# Editing an antibody Fv against a bacterial BolA-family transcriptional regulator

The target was a bacterial transcriptional regulator of the BolA protein family: MAMQAQEIEDLIRAEFPNAKITITDLAGDGNHYAAEVIDESFKGKNRVQQQRAVYAALKGKMDGSNGELHALALTTKAPD

The starting Fv, with its heavy chain (HC) and light chain (LC) each numbered sequentially, was: VH: EVQLEQSGAELMKPGASVKISCKATGYSITTYFMEWIKQRPGHSLEWIGEILVRSGKTYYNEKVKGKVTFTADASSNTAYMQLSSLTSEDSAVYYCARRNYLGTYWGQGTTLTVSS VL: DIELTQSPATLSVTPGDSVSLSCRASQSISDFLHWYQQKSHESPRLLIKYADELMSGIPSRFSGSGSGTDFTLSINSVETEDFGVYFCQQIKESPRTFGGGTKLDIK

Computed backbone of the complex, before any changes:
């Protein structure tokens, strides 16, 4: 069963409690999402470091047989 | 300062149930996972599972399915782990922990002794 | 479940020695591995997150390396306060399993 947008947001917020998180259902299909995560902890971190921590927050719940990794377009950045 | 204070040592008989508490200070438990870890004497750490307090969603190690129940009370800022049908294999130190990107905090541990 | 195998089980050294502790995963966990130190009668202490990120307040003689299945915790010039047990934990997926530990003992 695919993750719902709220479940994705809840998992990310547990890891980054003060983040600004935006989840978008890209095709309205409940299967392909974009996530934007803006957090102070990302200051001084490169994109790989930021994104691995977000993927870890999903706890392997992304579809392992085909990986929700290609069902989630992820943008991370520090606040302006 | 974030602190996790666990309930005191328990001496229990086989077949009983026990509820271990983990009270957080310095943050609200609502948006965080609370993890639970078991350590028997002379053994490694064993991940029991975790609860996301806001949603009540739980993740259990399959090896403890039916043995362990996680709950939480947001108003008291306290998480709980209940163990049922106690056996000598349940004798261990039990830790609660909060882990996120910013850091990891562990409770002081609760010693459970199950003795006939 | 992802199994973590730590070696050696016990490592006896003299203060000042440099050591490496191994953790091997049964399948790739990328860099989703944490290292903990546990001293007698204490709760574990997080040393390194994500294989190589040293936690604030941990001495720089500690370092981590590896990715995929093979990971190493290194301690450069062991001090007396470093003796204890070291555990690795994978955080890629539930259950978030731990290794069996490596006990670092004084020789």
């Amino acid at each position: 069963m695919a993750m719902q947008a709220q479940e994705i947001e809840d998992l990310i917020r547990a890891e980054f409690p003060n983040a600004k998180i935006t989840i978008t259902d890209l095709a309205g299909d409940g299967n392909h999402y974009a996530a934007e995560v803006i957090d102070e902890s990302f200051k001084g971190k490169n994109r790989v470091q930021q994104q691995r921590a977000v993927y870890a927050a999903l706890k392997g719940k992304m579809d392992g047989s085909n990986g929700e990794l290609h069902a989630l377009a992820l943008t991370t950045k520090a606040p302006d | 300062e974030v602190q996790l204070e666990q309930s005191g040592a328990e001496l229990m008989k086989p077949g009983a149930s026990v509820k271990i508490s983990c009270k957080a200070t310095g943050y609200s438990i609502t948006t965080y996972f609370m993890e639970w870890i078991k350590q028997r004497p002379g053994h490694s750490l064993e991940w029991i599972g975790e609860i996301l307090v806001r949603s009540g969603k739980t993740y259990y190690n399959e090896k403890v399915k039916g043995k362990v129940t996680f709950t939480a009370d947001a108003s008291s800022n306290t998480a709980y782990m209940q163990l049922s049908s106690l056996t000598s294999e349940d004798s261990a130190v039990y830790y609660c922990a909060r882990r996120n990107y910013l850091g990891t905090y562990w409770g002081q541990g609760t010693t459970l002794t199950v003795s006939s | 479940d992802i199994e973590l195998t730590q070696s050696p089980a016990t490592l006896s050294v003299t203060p000042g020695d440099s050591v490496s502790l191994s953790c091997r995963a049964s399948q790739s966990i990328s860099d989703f591995l944490h290292w903990y130190q546990q001293k007698s009668h204490e709760s574990p202490r997080l040393l390194i997150k994500y294989a190589d990120e040293l936690m604030s307040g941990i001495p720089s003689r500690f370092s981590g390396s590896g990715s995929g299945t093979d990971f190493t915790l290194s301690i450069n010039s062991v001090e007396t306060e470093d003796f204890g047990v070291y555990f690795c934990q994978q955080i890629k997926e539930s259950p978030r399993t731990f290794g069996g530990g490596t006990k670092l003992d004084i020789k």

All structures and effects described here were computed, and none was measured in an experiment.

Candidate 1 combined HC R54H and N100S with LC D31E and D52Q. HC Arg54 had grazed target Asp10, HC Asn100 had rested on target Glu15, and both LC aspartates had formed salt bridges with target Arg52. Predicted binding was far weaker, with no reliable pose. Disturbing the acids around Arg52 may have contributed, but no edit was isolated.

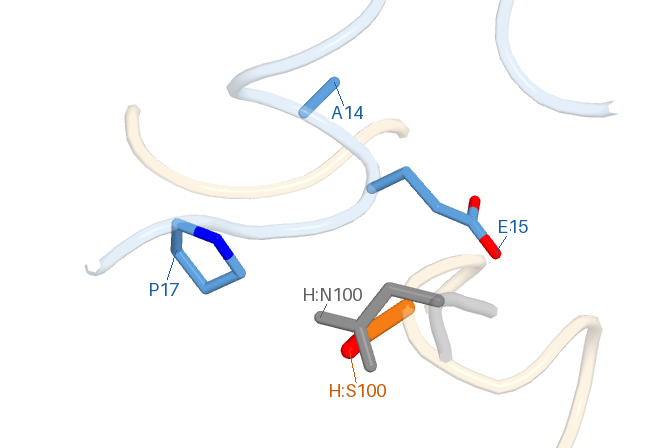
HC N100S is overlaid near target Ala14, Glu15 and Pro17, with the old side chain gray, the new one orange and target residues blue. These views use one predicted model apiece and draw its polar contacts as dashes; the text counts only contacts that most of the models share.

Candidate 2 made HC Y32F and S55L, where Tyr32 had lain against target Pro17 and Ser55 had brushed target Asp10. The ranking hardly moved, and the baseline stayed. HC Phe32 kept Pro17 and added Ala14, while HC Leu55 reached target Glu7, Asp10 and Leu11. The extra contact brought no net benefit.

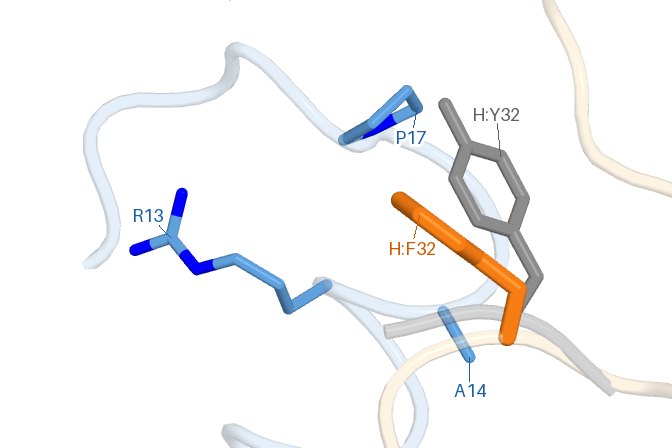
HC Y32F is shown with target Arg13, Ala14 and Pro17.

Candidate 3 carried LC K92I alone, replacing a lysine that had skimmed target Lys59 and Gly60. It came out ahead in the prediction and became the baseline. LC Ile92 only grazed target Ala56 and Lys59, so the gain probably came from removing a positive charge beside a target lysine.

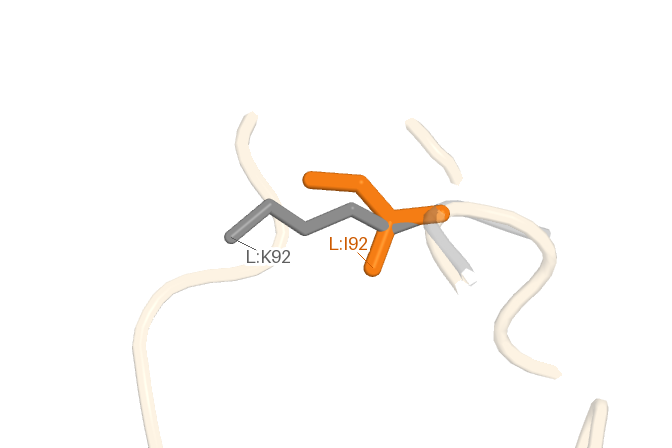
LC K92I is shown as an overlay, with no target residue close enough to draw.

Candidate 4 paired HC N100S with LC Y50L. In the baseline, HC Asn100 had packed against target Glu15 and Pro17, and LC Tyr50 had hydrogen-bonded to Glu15. The pair was predicted to weaken binding. Ser100 made only faint contact, and Leu50, lacking a hydroxyl, sat against target Ala53. A looser hold on Glu15 was a possible cause in this setting.

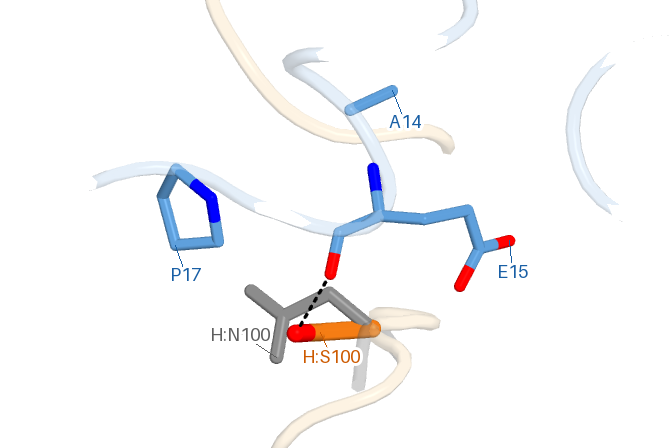
HC N100S appears beside target Ala14, Glu15 and Pro17.

Candidate 5 introduced HC Y32W and LC S94A. The tyrosine had leaned on target Pro17, and the serine had just reached target Lys61. This design ranked far worse and could not be placed with confidence. Tryptophan may have been too bulky beside Pro17, though the LC edit could also have mattered.

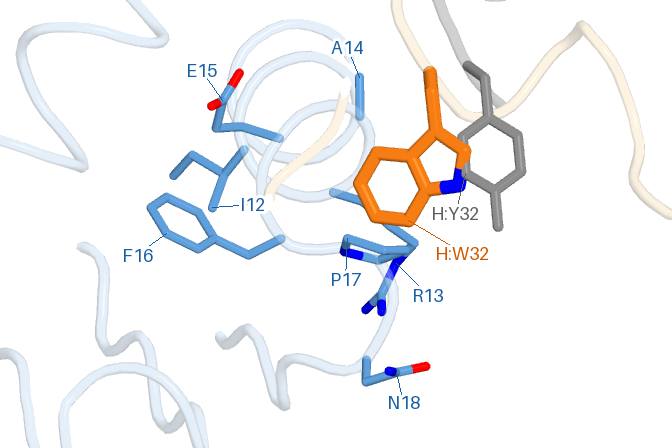
HC Y32W is overlaid on the target stretch from Ile12 to Asn18.

Candidate 6 joined HC Y32W and L52Q to LC D31G and I92Y. HC Tyr32 and Leu52 had contacted target Pro17 and Asp10, respectively. LC Asp31 had no stable partner in this baseline, and LC Ile92 had brushed target Ala56 and Lys59. Predicted binding was much weaker, and no dependable pose emerged. Suspicion of Trp32 grew, but it again had company.

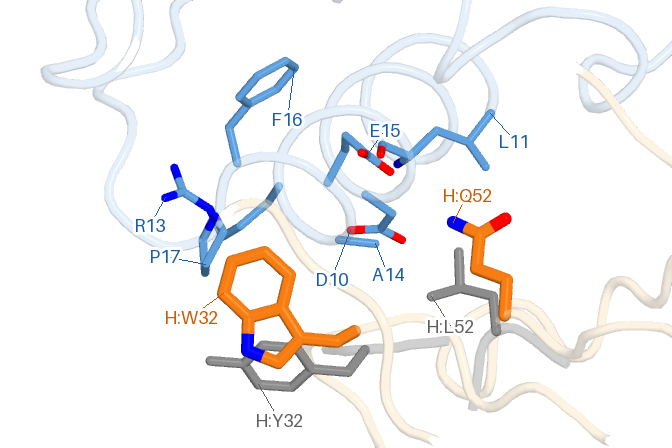
HC Y32W and L52Q are overlaid near target Asp10, Leu11, Ala14 and Pro17.

Candidate 7 made HC N100H and LC I92K. The asparagine had touched target Glu15 and Pro17, and the isoleucine had grazed target Ala56 and Lys59. It came out behind in the prediction. His100 kept only Pro17, and HC Tyr101 stopped packing on Glu15. Undoing candidate 3 by returning lysine near target Lys59 might alone have explained the decline.

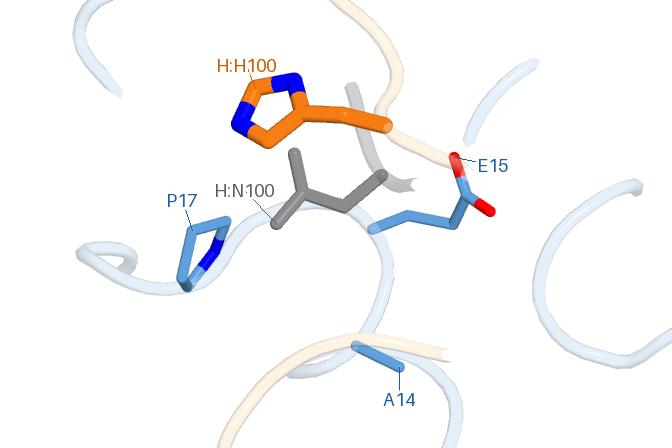
HC N100H is drawn with target Ala14, Glu15 and Pro17.

Candidate 8 tested HC Y32V and Y59E. Tyr32 had rested on target Pro17, while Tyr59 had packed against target Lys61 and hydrogen-bonded to its backbone. The result was expected to be a weaker binder. Val32 merely brushed target Ala14, and Glu59 found no lasting partner. An opposite charge apparently did not replace the ring's hold on Lys61, although either edit could have been responsible.

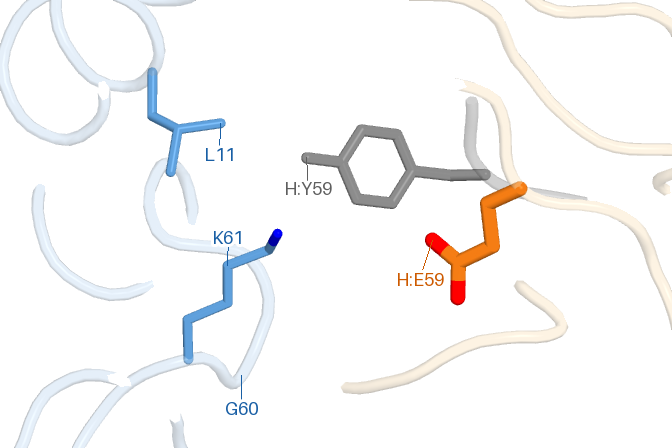
HC Y59E is shown near target Leu11, Gly60 and Lys61.

Candidate 9 applied HC L52R to the leucine that had packed against target Asp10. It ranked worse. Arg52 of the HC formed a salt bridge with target Glu7 and engaged target Lys61, but HC Lys57 lost its own bridge to Glu7, and HC Tyr59 its packing on Lys61. The arginine seemed to take over its neighbours' partners while abandoning Asp10.

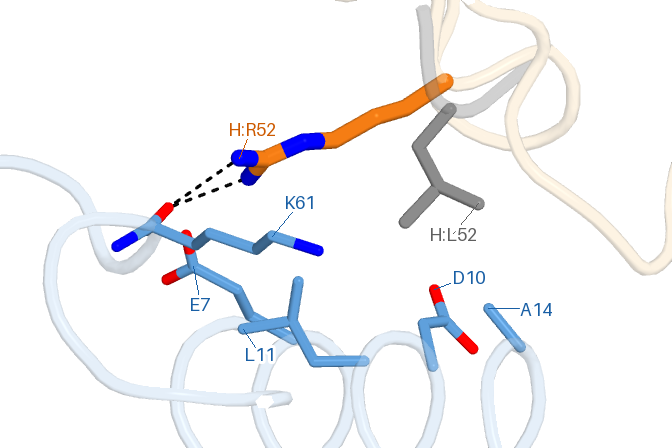
HC L52R is seen among target Glu7, Asp10, Leu11, Ala14 and Lys61.

Candidate 10 made only HC Y32T, removing the ring that had lain on target Pro17. Predicted binding was essentially unchanged, and the baseline stood. Thr32 just grazed target Ala14, so the ring looked dispensable. Since valine is similar in size, this pointed toward Y59E as the costlier edit in candidate 8.

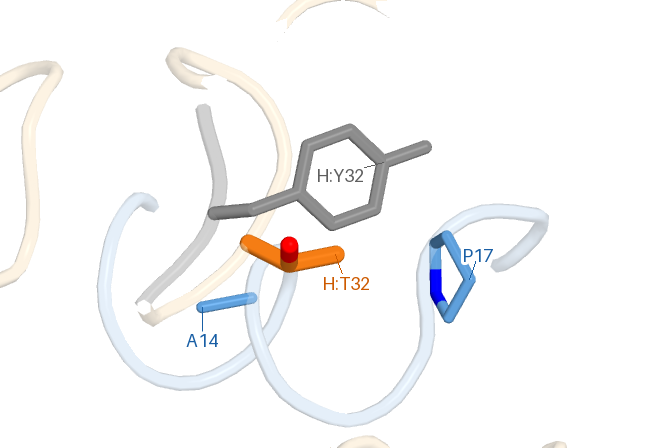
HC Y32T is shown with target Ala14 and Pro17.

Candidate 11 combined HC N100S and L102I with LC I29V and Y50L. HC Asn100 had touched target Glu15 and Pro17, HC Leu102 had touched Pro17, and LC Tyr50 had hydrogen-bonded to Glu15. LC Ile29 had no consistent contact. The set was predicted to strengthen binding and became the baseline. Ser100 packed on Glu15 and Ile102 on Pro17, while Leu50 lay against target Arg52 and Ala53 and made a backbone hydrogen bond to Arg52. The difference from candidate 4 lay in L102I and I29V, either of which may have helped seat the loops.

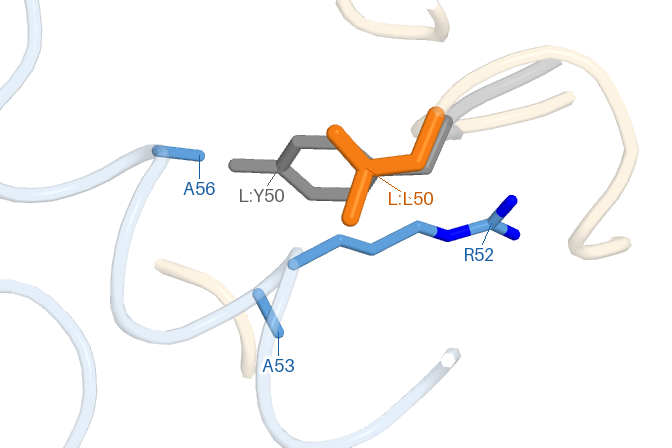
LC Y50L is overlaid beside target Arg52, Ala53 and Ala56.

Candidate 12 brought together HC Y59M and LC I92L. The tyrosine had packed against target Lys61, and the isoleucine had skimmed target Lys59 and Gly60. It fell far behind in the prediction, without a trustworthy pose. Losing Tyr59 was the likelier cause, given candidate 8, but this was not isolated.

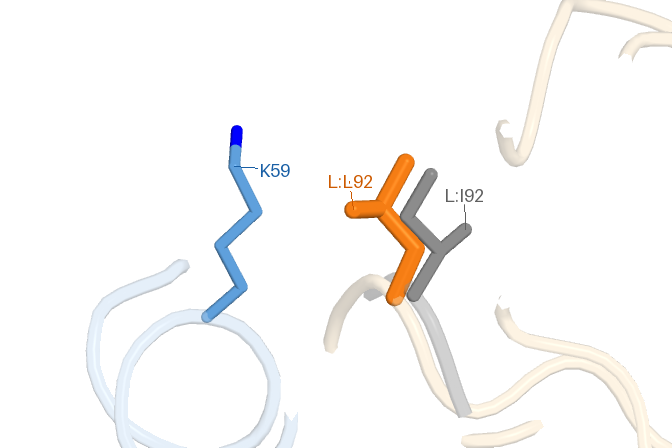
LC I92L is drawn beside target Lys59.

Candidate 13 carried HC F33Y and I102L with LC D31Q and I91E. HC Phe33 had contacted target Leu11, Ala14 and Lys61, and HC Ile102 had touched Pro17. LC Asp31 had bridged to target Arg52, and LC Ile91 had grazed Ala56 and Lys59. Predicted binding was far weaker, and the pose was uncertain. Added polarity at nonpolar contacts and removal of the salt bridge were both plausible causes.

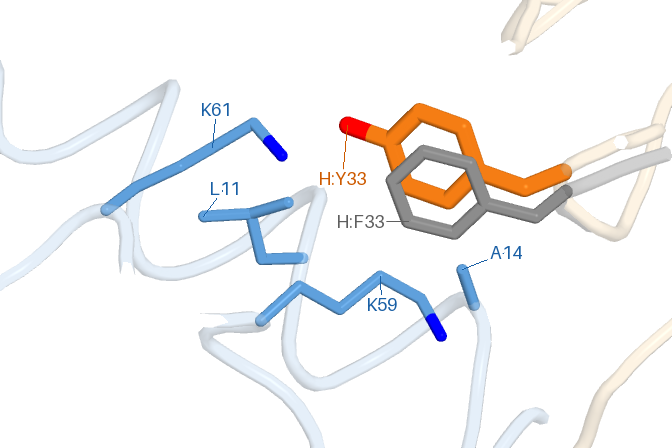
HC F33Y is shown with target Leu11, Ala14, Lys59 and Lys61.

Candidate 14 made HC S100P alone, at the serine resting on target Glu15. It ranked far worse. Pro100 scarcely reached Glu15, and neighbouring HC Tyr101 lost both its backbone-to-backbone hydrogen bond with Glu15 and its packing on target Ser41. Proline restricts backbone geometry and probably pulled this loop out of alignment.

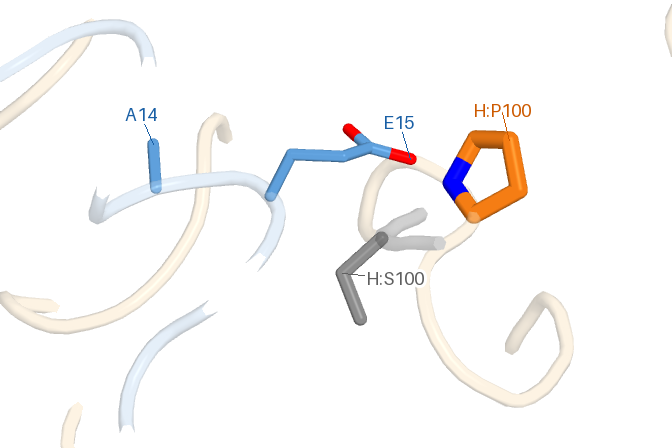
HC S100P appears next to target Ala14 and Glu15.

Candidate 15 combined HC T31D, S100P and Y101T with LC I92G. HC Thr31 had touched target Arg13 and Pro17, and HC Ser100 had touched Glu15. HC Tyr101 had hydrogen-bonded to Glu15 and packed against it, Phe16, Ser41 and Ala53, while LC Ile92 had brushed Lys59 and Gly60. The design was expected to be a weaker binder. Asp31 of the HC lost Arg13, and the short Thr101 missed Ser41 and Ala53. The contacts did not explain why the drop was smaller than with S100P alone.

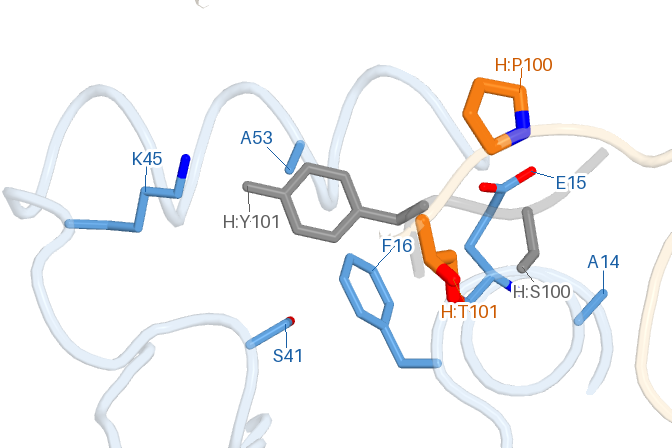
HC Y101T and S100P are shown with target Glu15, Phe16, Ser41 and Ala53.

Candidate 16 paired HC R99P with LC S30D. The arginine had only grazed target Glu15, and the serine had no steady partner. Predicted binding was stronger, and this became the baseline. Neither new residue made substantial contact, but HC Ser100 traded its packing on Glu15 for a hydrogen bond to that residue's backbone. Proline here may have steadied the loop, or the more negative charge may have suited the target's basic residues.

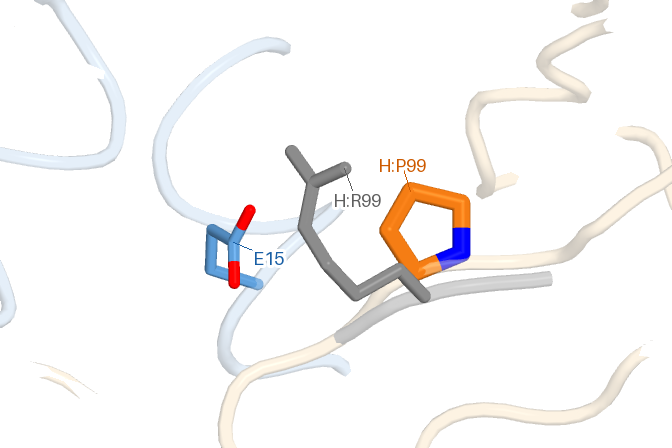
HC R99P is drawn beside target Glu15.

Candidate 17 made HC L52R, K57M and Y101F with LC I92G. HC Leu52 had packed on target Asp10, HC Lys57 had brushed Asp63, and LC Ile92 had packed on Lys59. HC Tyr101 had held target Glu15, Phe16, Ser41 and Ala53. It came out far behind in the prediction. Phe101 shifted toward target Ala56 and Ala57 and lost the backbone-to-backbone bond with Glu15, while HC Tyr59 again lost its packing on Lys61. These losses probably compounded, although L52R had already hurt alone.

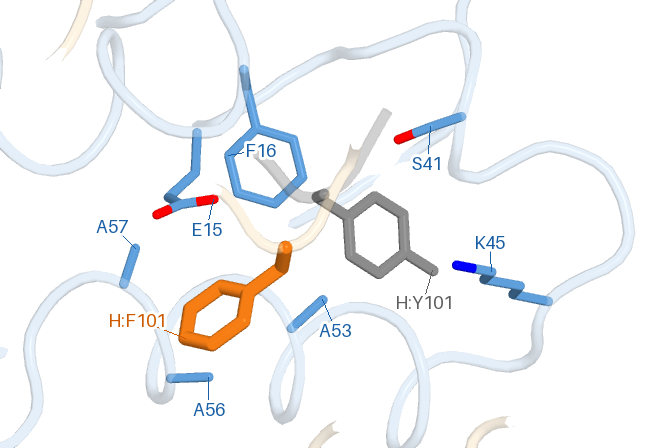
HC Y101F is shown among target Glu15, Phe16, Ser41, Ala53, Ala56 and Ala57.

The best design overall was candidate 16, which ranked far better than the start and had a confidently predicted interface. It carried HC R99P, N100S and L102I, and LC I29V, S30D, Y50L and K92I: VH: EVQLEQSGAELMKPGASVKISCKATGYSITTYFMEWIKQRPGHSLEWIGEILVRSGKTYYNEKVKGKVTFTADASSNTAYMQLSSLTSEDSAVYYCARPSYIGTYWGQGTTLTVSS VL: DIELTQSPATLSVTPGDSVSLSCRASQSVDDFLHWYQQKSHESPRLLIKLADELMSGIPSRFSGSGSGTDFTLSINSVETEDFGVYFCQQIIESPRTFGGGTKLDIK

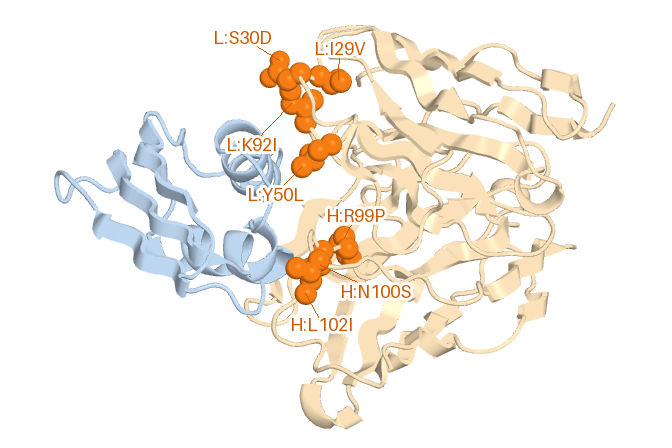
The final complex is shown with the target pale blue, the binder pale orange and the side chains that differ from the start as orange spheres.

For this target, the predictions favored a CDR-H3 backbone hydrogen-bonded to target Glu15, with serine at HC 100, tyrosine at HC 101 reaching Phe16, Ser41 and Ala53, and isoleucine at HC 102 against Pro17. They favored keeping HC Phe33 on target Leu11 and Ala14, HC Leu52 on Asp10, and HC Tyr59 on Lys61. The acids LC Asp31, Asp52 and Glu53 complemented target Arg52, and an uncharged isoleucine at LC 92 suited Lys59. Several of these preferences rested on contacts and combined edits only.

The clearest things to avoid were proline at HC 100, arginine at HC 52 and lysine at LC 92. HC 32 tolerated phenylalanine or threonine, but tryptophan there was suspect, as was replacing HC Tyr59 or Tyr101. New contacts were of little use in the predictions when they displaced existing ones.